Researcher: The target is a bacterial YdeI/OmpD-associated family protein: MGKTGSKLKRERQPMPAFVEKALRKSDLFADYRSRPEYQQNDYLGWINQAKKQETKEKRLQQMLEELEKGGVYMKMSHPASAKQ

The starting nanobody, numbered sequentially along its chain, is: DVQLVESGGGSVQAGGSLRLSCAASGKTSRIFAMGWFRQAPGKEREGVAAGNIFFGFTYYADSVKGRFTVSLDNAENTVYLQMNSLKPEDTALYYCAAIRYGRLDGLKPSSATYWGQGTQVTVSS

Here is the predicted structure of the unmutated complex.
């Protein structure tokens, strides 16, 4: 369950071009947009915080795997995003 | 599904060169990295070289740095391995591999999602 009220005061993270390209190549952009707004933003913040390219790649990989699988957020169960 | 088809293997004398190719077909939209592994008789399969399609980074085993070059053709979903200054110890069955999302972490075989059938490279002294 998202906390939309408090999240509206938190700045949106920019989506880097490499993240957008990866979401479109994998056909997971719709899955990404179906997630609660806090998950969308926190994924981007998490990827953007990485200083090493290797870490950015690992975080991107985890996001894409979780979007494809559904029902998982940051390695934790999230039944509300399970795929039908 | 994804199918990988290798070509370009063969026999050469030490000091020679070979170029391997591997084409991916099928549902390639989720292939983010491709690369090459090899297995010599009596040894475990080891990573040789790989590239990430999005970032263009390449990775090499220490034993082949400076002699082998991996390259990717994103439009054709094809990876190449240019092998120069070949040595008898490069003799092995060479496998193409592909990875869903991400990179070939440390050139580990466990990272690969899909494998080709392999192409033999034999280097005689």
């Amino acid at each position: 369950m998202g906390k939309t009220g408090s999240k509206l005061k938190r700045e949106r993270q920019p989506m880097p071009a490499f993240v957008e390209k990866a979401l479109r190549k994998s056909d997971l952009f719709a899955d990404y947009r179906s997630r609660p707004e806090y998950q969308q933003n926190d994924y981007l913040g998490w990827i953007n915080q990485a200083k090493k390219q290797e870490t950015k790649e690992k975080r991107l990989q985890q996001m894409l795997e979780e979007l494809e699988k559904g029902g998982v957020y940051m390695k934790m169960s999230h039944p509300a995003s399970a795929k039908q | 599904d994804v199918q990988l088809v290798e070509s370009g293997g063969g026999s050469v004398q030490a000091g020679g060169s070979l170029r391997l190719s591997c084409a991916a077909s099928g549902k390639t939209s989720r292939i983010f990295a491709m690369g090459w592994f090899r297995q010599a008789p009596g040894k475990e399969r080891e990573g040789v070289a790989a590239g990430n399609i999005f970032f263009g980074f390449t990775y090499y085993a220490d034993s082949v740095k400076g002699r082998f070059t991996v390259s990717l053709d994103n439009a054709e979903n094809t990876v190449y391995l240019q092998m120069n200054s070949l040595k008898p110890e490069d003799t092995a069955l060479y496998y193409c591999a592909a990875i869903r999302y991400g990179r070939l972490d440390g050139l580990k075989p466990s990272s690969a999602t899909y494998w080709g059938q392999g192409t033999q490279v034999t280097v005689s002294s």

Modeller: None of these binders has been made or assayed, so every structure and binding effect here is a prediction.

Researcher: What does Phe54Arg do in the nanobody's CDR2?

Modeller: It is predicted to bind more weakly, with no reliable pose. The parent's phenylalanine lies against target Lys21, Ala22 and Lys25, so arginine probably brings unwelcome positive charge near the lysines.

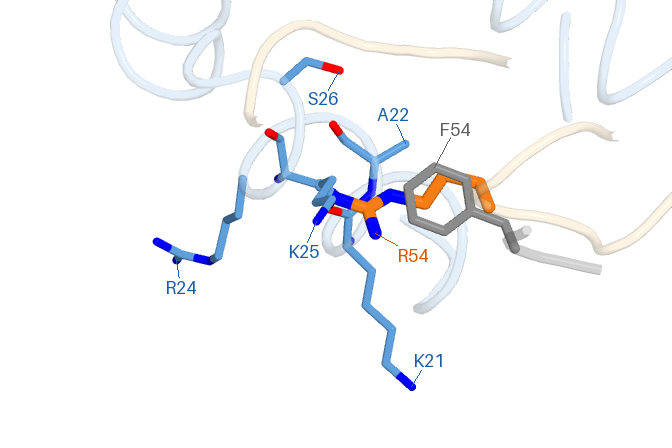
Phe54Arg near target Lys21, Ala22 and Lys25, with the old side chain gray, the new one orange and target residues blue. Only one of the repeated predictions is pictured each time, with dashes for its possible hydrogen bonds; the text follows the consensus of the predictions, so the two can differ.

Researcher: And Phe55His, next door?

Modeller: The calculation disfavors it, and the placement becomes uncertain. Phe55 rests on target Phe18, Gln53 and Glu57. Histidine is more polar and may make a poorer partner for the target's phenylalanine.

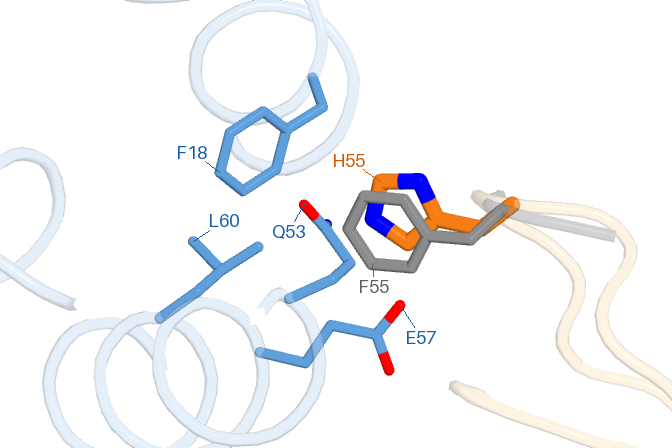
Phe55His beside target Phe18, Gln53, Glu57 and Leu60.

Researcher: What about Tyr101Asn in CDR3?

Modeller: That variant is less likely to bind, by the model, which cannot dock it convincingly. Tyr101 covers target Gln61, Leu64, Glu65 and Glu68 and hydrogen-bonds to Glu68. Asparagine is presumably too short to span that helical surface.

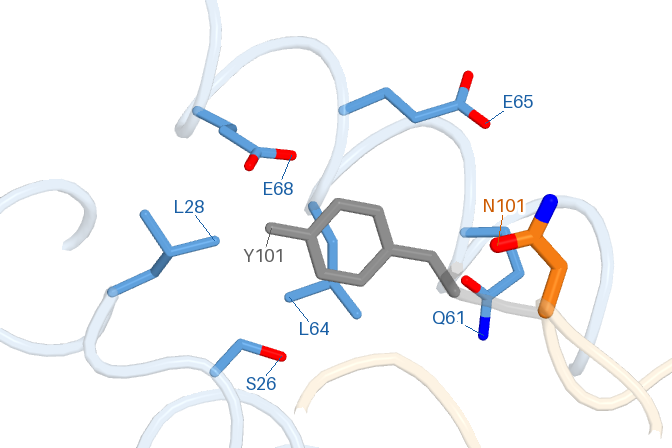
Tyr101Asn near target Gln61, Leu64, Glu65 and Glu68.

Researcher: How does Thr28Pro + Phe55Tyr + Arg100Leu + Tyr101Trp fare?

Modeller: It is predicted to bind worse, without a dependable pose. In the parent, Thr28 in CDR1 only grazes target Lys25, but Arg100 forms a salt bridge with target Glu68, which leucine cannot do. Two contacting aromatics also grow, so no single substitution can be blamed.

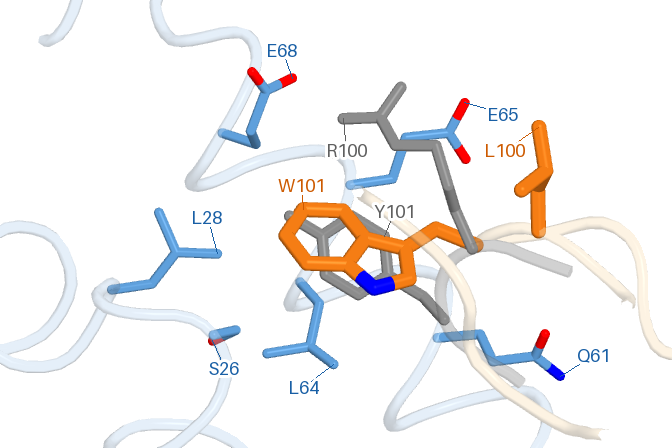
Tyr101Trp and Arg100Leu near target Gln61, Leu64, Glu65 and Glu68.

Researcher: What happens with Gly102Ala in CDR3?

Modeller: It is predicted to be damaging, leaving the binding geometry unresolved. Gly102 just brushes target Gln61, so the contacts explain little. The loop may need glycine's flexibility or small size.

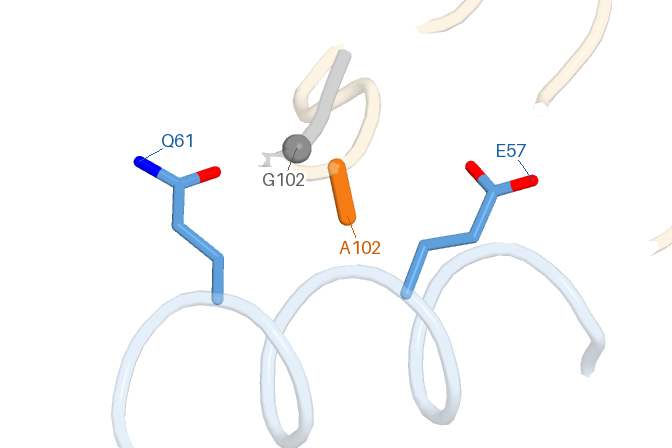
Gly102Ala beside target Glu57 and Gln61.

Researcher: And Asp105Phe, further along that loop?

Modeller: This is disfavored by the calculation, with no trustworthy complex. Asp105 sits near the like charge of target Glu54, so removing it might have helped. The contacts don't explain the result.

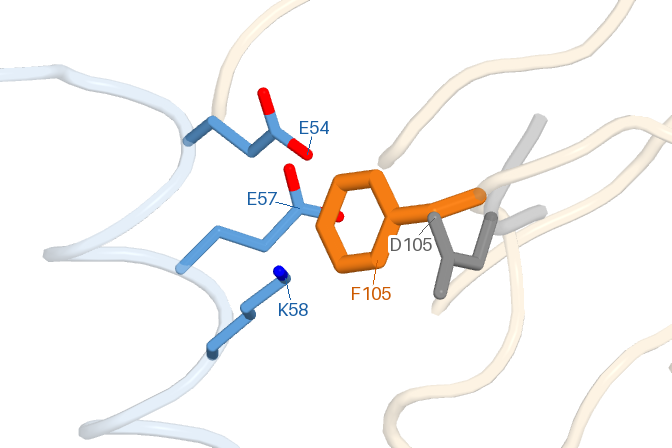
Asp105Phe near target Glu54, Glu57 and Lys58.

Researcher: What does Tyr101Gln give?

Modeller: Weaker predicted binding and an uncertain pose. Glutamine reaches further than asparagine and can hydrogen-bond, but it lacks the broad ring that tyrosine lays over target Gln61, Leu64 and Glu65, which may be what matters.

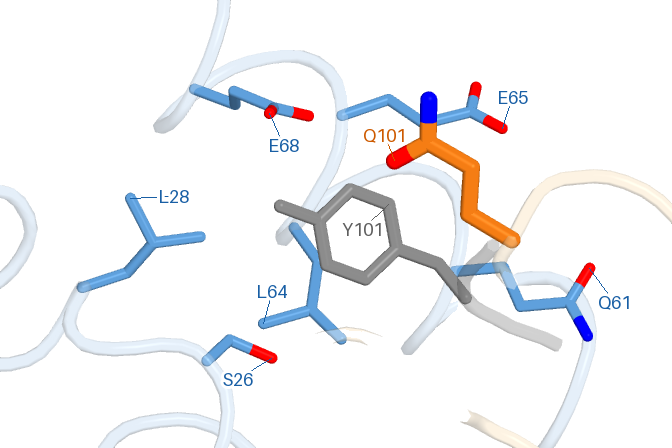
Tyr101Gln near target Gln61, Leu64, Glu65 and Glu68.

Researcher: How about Phe32Trp in CDR1?

Modeller: By the model it is less likely to bind, and no clear arrangement emerges. Phe32 nestles against target Ala22, Lys25 and Leu64, where the larger indole may not fit.

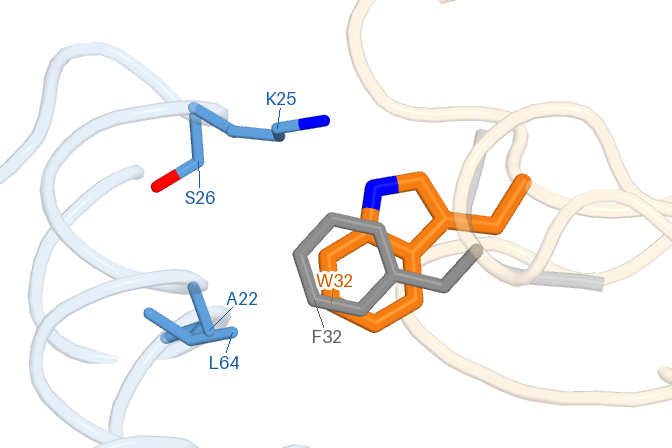
Phe32Trp among target Ala22, Lys25, Ser26 and Leu64.

Researcher: What is the effect of Asn52Arg in CDR2?

Modeller: The variant is predicted to bind worse and cannot be placed with confidence. Asn52 makes only glancing contact with target Glu57. Arginine offers the complementary charge, but is perhaps too bulky here.

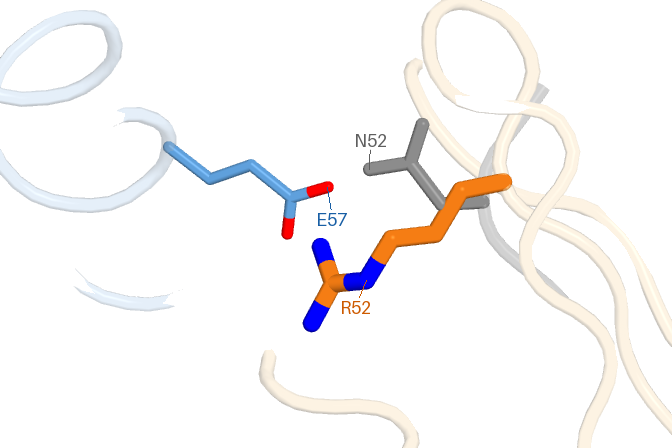
Asn52Arg beside target Glu57.

Researcher: And Ser29Pro in CDR1?

Modeller: The calculation disfavors it and yields no credible pose. Ser29 skims target Lys25, Ser26 and Asp27. Proline restricts the backbone and removes its amide hydrogen, which could disturb the loop.

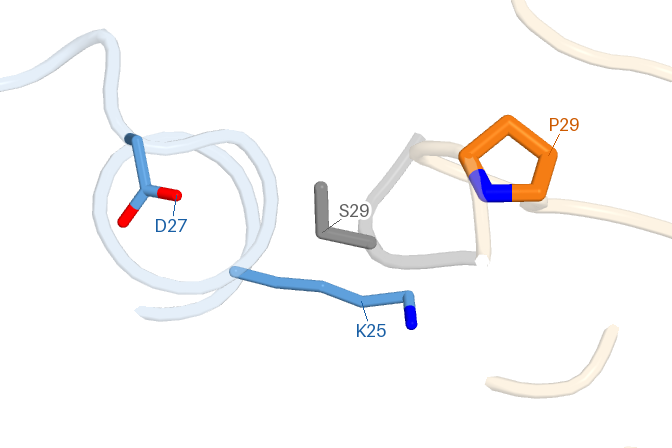
Ser29Pro, overlaid on the parent's pose, near target Lys25 and Asp27.

Researcher: What does Phe54Ile do?

Modeller: It is predicted to bind much more tightly and becomes the parent. Isoleucine keeps the contacts with target Lys21 and Ala22 but trades Lys25 for Phe18, while neighboring binder Phe55 gains target Leu60. The compact, branched side chain seems to let CDR2 settle onto this hydrophobic patch.

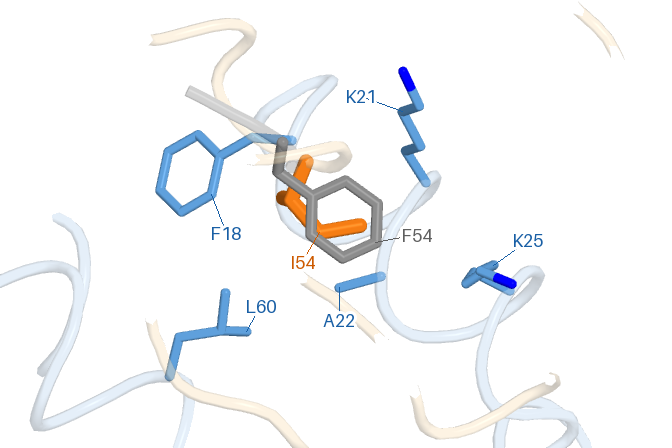
Phe54Ile among target Phe18, Lys21, Ala22, Lys25 and Leu60.

Researcher: What if Phe55Leu is added?

Modeller: The calculation strongly favors it, so it is carried forward too. Leucine retains target Phe18 and Glu57, exchanging Gln53 and Leu60 for Lys56. Elsewhere, binder Arg30 leans on target Ser26, and binder Arg103 on target Lys58 and Gln61. A smaller side chain that stays hydrophobic may seat the whole nanobody better.

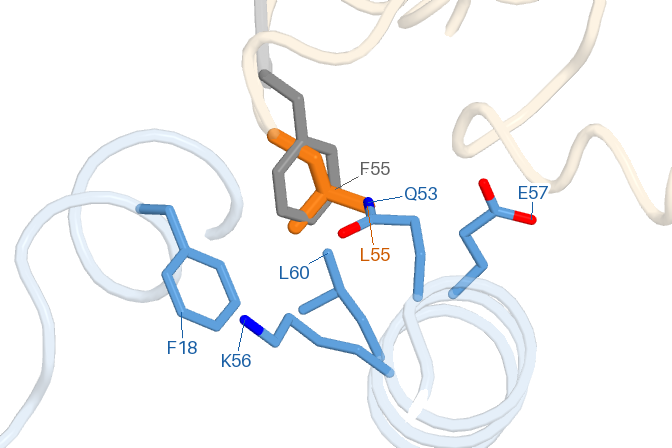
Phe55Leu among target Phe18, Gln53, Lys56, Glu57 and Leu60.

Researcher: How does Ile54Tyr compare with that parent?

Modeller: It is predicted to bind far worse. Tyrosine gives up target Phe18 for Lys25, and CDR1 shifts. Binder Arg30 loses its contact with target Ser26, including a backbone hydrogen bond, though binder Ser29 now touches that serine. Binder Phe32 moves from target Ala22 to Glu57 and Leu60. With these neighbors, the ring appears to force a poorer fit.

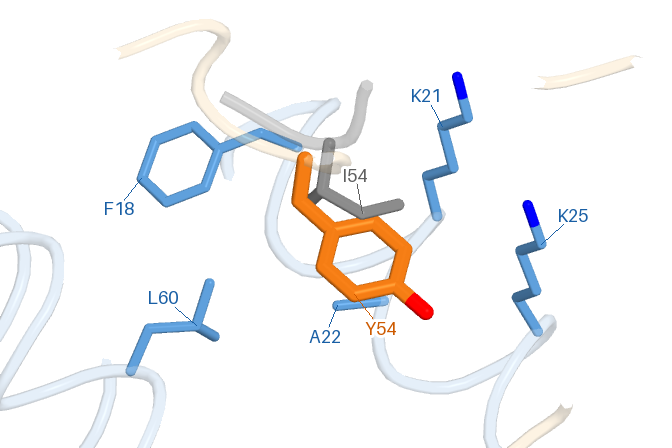
Ile54Tyr among target Phe18, Lys21, Ala22, Lys25 and Leu60.

Researcher: And Phe57Leu in CDR2?

Modeller: Weaker binding is predicted, so the parent stays. Leucine touches target Gln53 just as phenylalanine does, and binder Tyr59 gains a hydrogen bond to target Glu57. However, that glutamate loses its contact with binder Arg103 and its hydrogen bond to the binder's Leu104 backbone, so the cost may lie in CDR3.

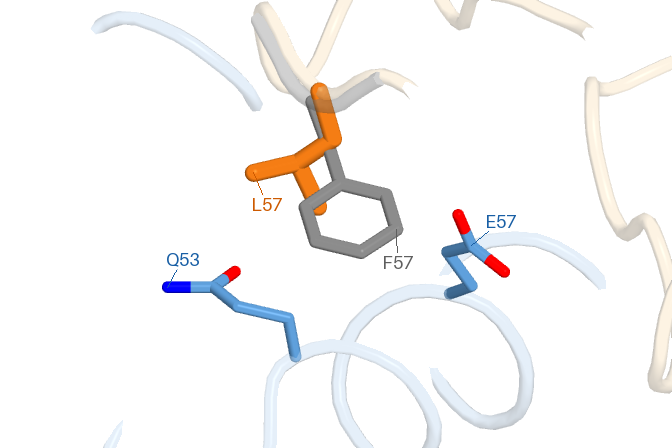
Phe57Leu beside target Gln53 and Glu57.

Researcher: What about Ser29Ala + Ile54Pro + Leu55Ser + Gly102Leu?

Modeller: The set is predicted to be severely damaging, with no reliable pose. It replaces both CDR2 side chains that meet target Phe18, and alters light contacts at binder positions 29 and 102. Lost hydrophobic cover is a plausible cause, but the effects cannot be separated.

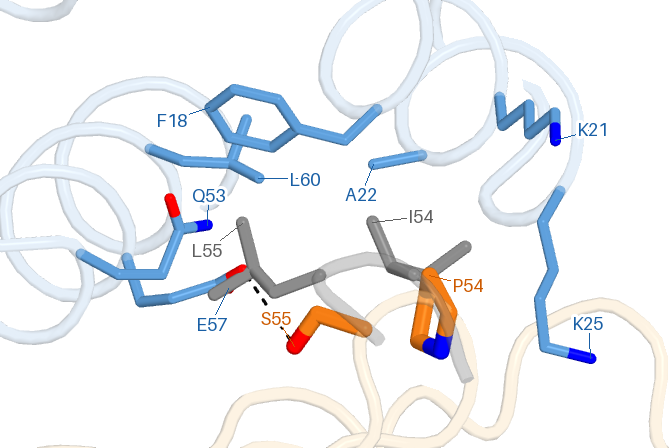
Leu55Ser and Ile54Pro near target Phe18, Lys21, Ala22 and Glu57.

Researcher: How does Asn52Ser + Ile54Tyr + Phe57Leu + Leu104Phe do?

Modeller: It is predicted to bind better and becomes the parent. Ser52 hydrogen-bonds to target Glu57, whereas the asparagine has no steady contact. Tyr54 leaves target Phe18 but covers Lys21, Ala22, Lys25 and Leu60, and Leu57 extends from target Gln53 to Glu54 and Glu57. Phe104 in CDR3 still touches target Glu57, but its backbone hydrogen bond switches from that residue to Gln61. In CDR1, Ser29 takes over from Arg30 in bonding to target Ser26, and Phe32 trades target Ala22 for Glu57.

Ile54Tyr and Phe57Leu are each disfavored alone, so their effect evidently depends on context. Ser52 and Phe104 may support the shifted fit, but neither is examined separately.

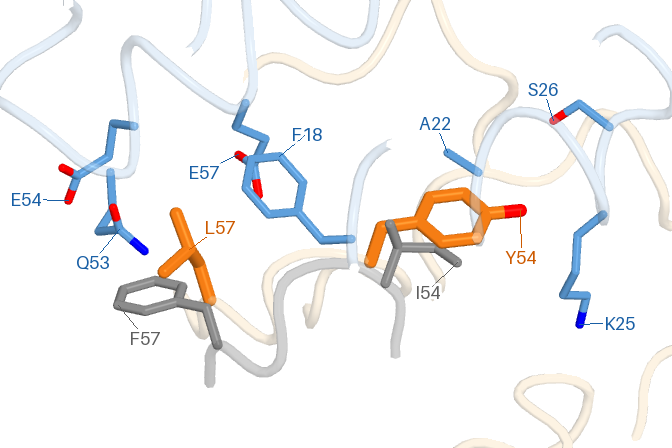
Ile54Tyr and Phe57Leu near target Ala22, Lys25, Gln53, Glu54 and Glu57.

Researcher: What comes of Ser29Gly + Tyr54Ser + Leu57Gly + Phe104His?

Modeller: This variant is far less likely to bind, by the model, and its position is unresolved. It strips away side chains that meet target Ser26, the Lys21 to Lys25 stretch and the Gln53 to Glu57 stretch, and puts a more polar ring at binder position 104. The combined loss of surface is probably too great.

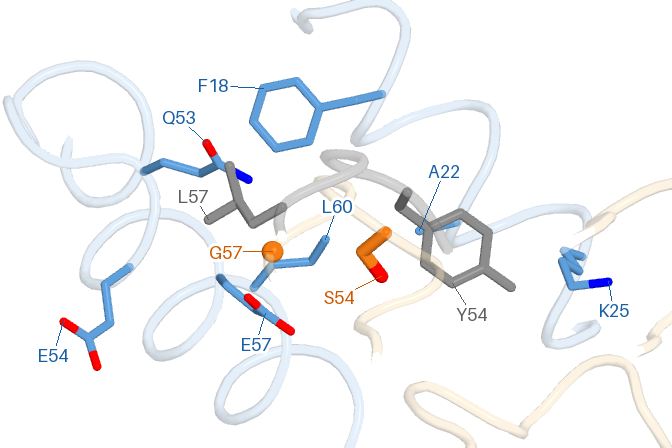
Tyr54Ser and Leu57Gly near target Ala22, Lys25, Gln53, Glu57 and Leu60.

Researcher: And Ile53Thr + Tyr54Leu + Leu57Phe + Tyr101Leu?

Modeller: It is strongly disfavored by the calculation. Thr53 in CDR2 adds only a faint touch on target Lys25, Leu54 keeps just target Ala22, and Phe57 loses target Glu54. Leu101 still meets target Gln61, Leu64 and Glu65, but no longer reaches or hydrogen-bonds to Glu68. Binder Arg30 replaces Ser29 in bonding to target Ser26, and binder Phe32 leaves target Glu57 and Leu60. The losses are widespread, so none can be singled out.

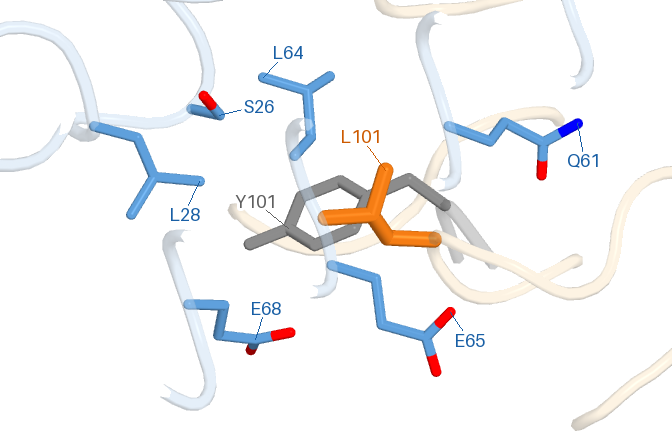
Tyr101Leu near target Gln61, Leu64, Glu65 and Glu68.

Researcher: What does Ser29Thr + Phe32Asn + Tyr59Arg + Tyr101Ser do?

Modeller: It is predicted to bind much more weakly. Thr29 preserves serine's contacts with target Ser26. Asn32 hydrogen-bonds to target Gln61 but abandons Glu57, Leu60 and Leu64. Arg59 in CDR2 forms a salt bridge with target Glu54 while giving up the hydrogen bond to Glu57, and Ser101 holds only target Glu65, with a hydrogen bond. Binder Arg100 loses its salt bridge to Glu65, and the backbones of binder Gly102 and Arg103 let go of Gln61. The new polar links apparently cannot make up for these losses.

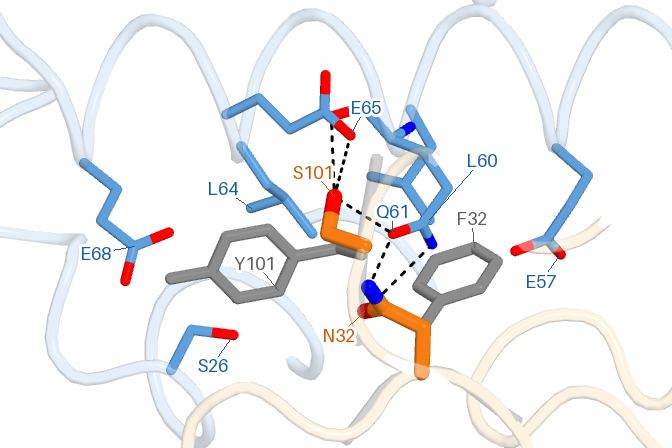
Tyr101Ser and Phe32Asn near target Leu60, Gln61, Leu64, Glu65 and Glu68.

Researcher: Which design is best overall?

Modeller: The one carrying Asn52Ser + Phe54Tyr + Phe55Leu + Phe57Leu + Leu104Phe relative to the start. It is predicted to bind far better than the starting nanobody, with a confidently modelled interface.

Its sequence is: DVQLVESGGGSVQAGGSLRLSCAASGKTSRIFAMGWFRQAPGKEREGVAAGSIYLGLTYYADSVKGRFTVSLDNAENTVYLQMNSLKPEDTALYYCAAIRYGRFDGLKPSSATYWGQGTQVTVSS

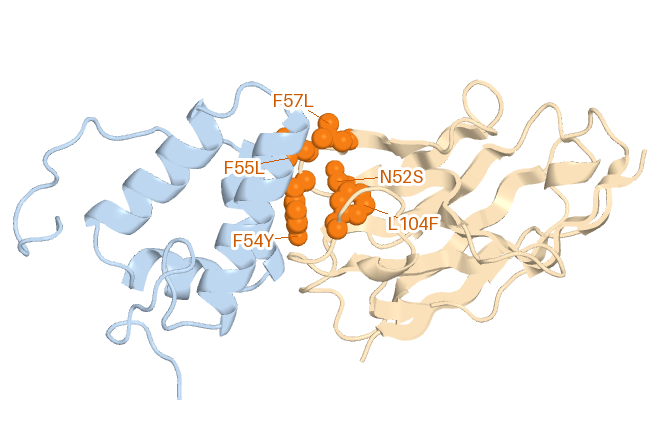
The final complex, with the target pale blue, the binder pale orange and side chains that differ from the start as orange spheres.

Researcher: So what does this target want from a binder?

Modeller: The predictions favor hydrophobic cover of its helices, supported by hydrogen bonds and salt bridges. Binder Phe32 and Tyr101 both lie over target Leu64, with the tyrosine also bonding to Glu68, and every design that replaces either is disfavored. Near target Phe18, leucine is preferred at binder position 55. Position 54 suits isoleucine, or tyrosine when accompanied by Ser52, Leu57 and Phe104.

Around that core, binder Ser52 and Tyr59 hydrogen-bond to target Glu57, and binder Ser29 to target Ser26. Binder Arg30 and Arg100 pair with target Glu68, the latter also with Glu65, while the CDR3 backbone from Gly102 to Phe104 holds target Gln61.

The calculations argue against arginine at binder positions 52 and 54, histidine at 55, tryptophan at 32, proline at 29, alanine at 102, phenylalanine at 105 and smaller polar residues at 101. They also suggest judging CDR2 substitutions together, since one disfavored alone can belong to a favored combination.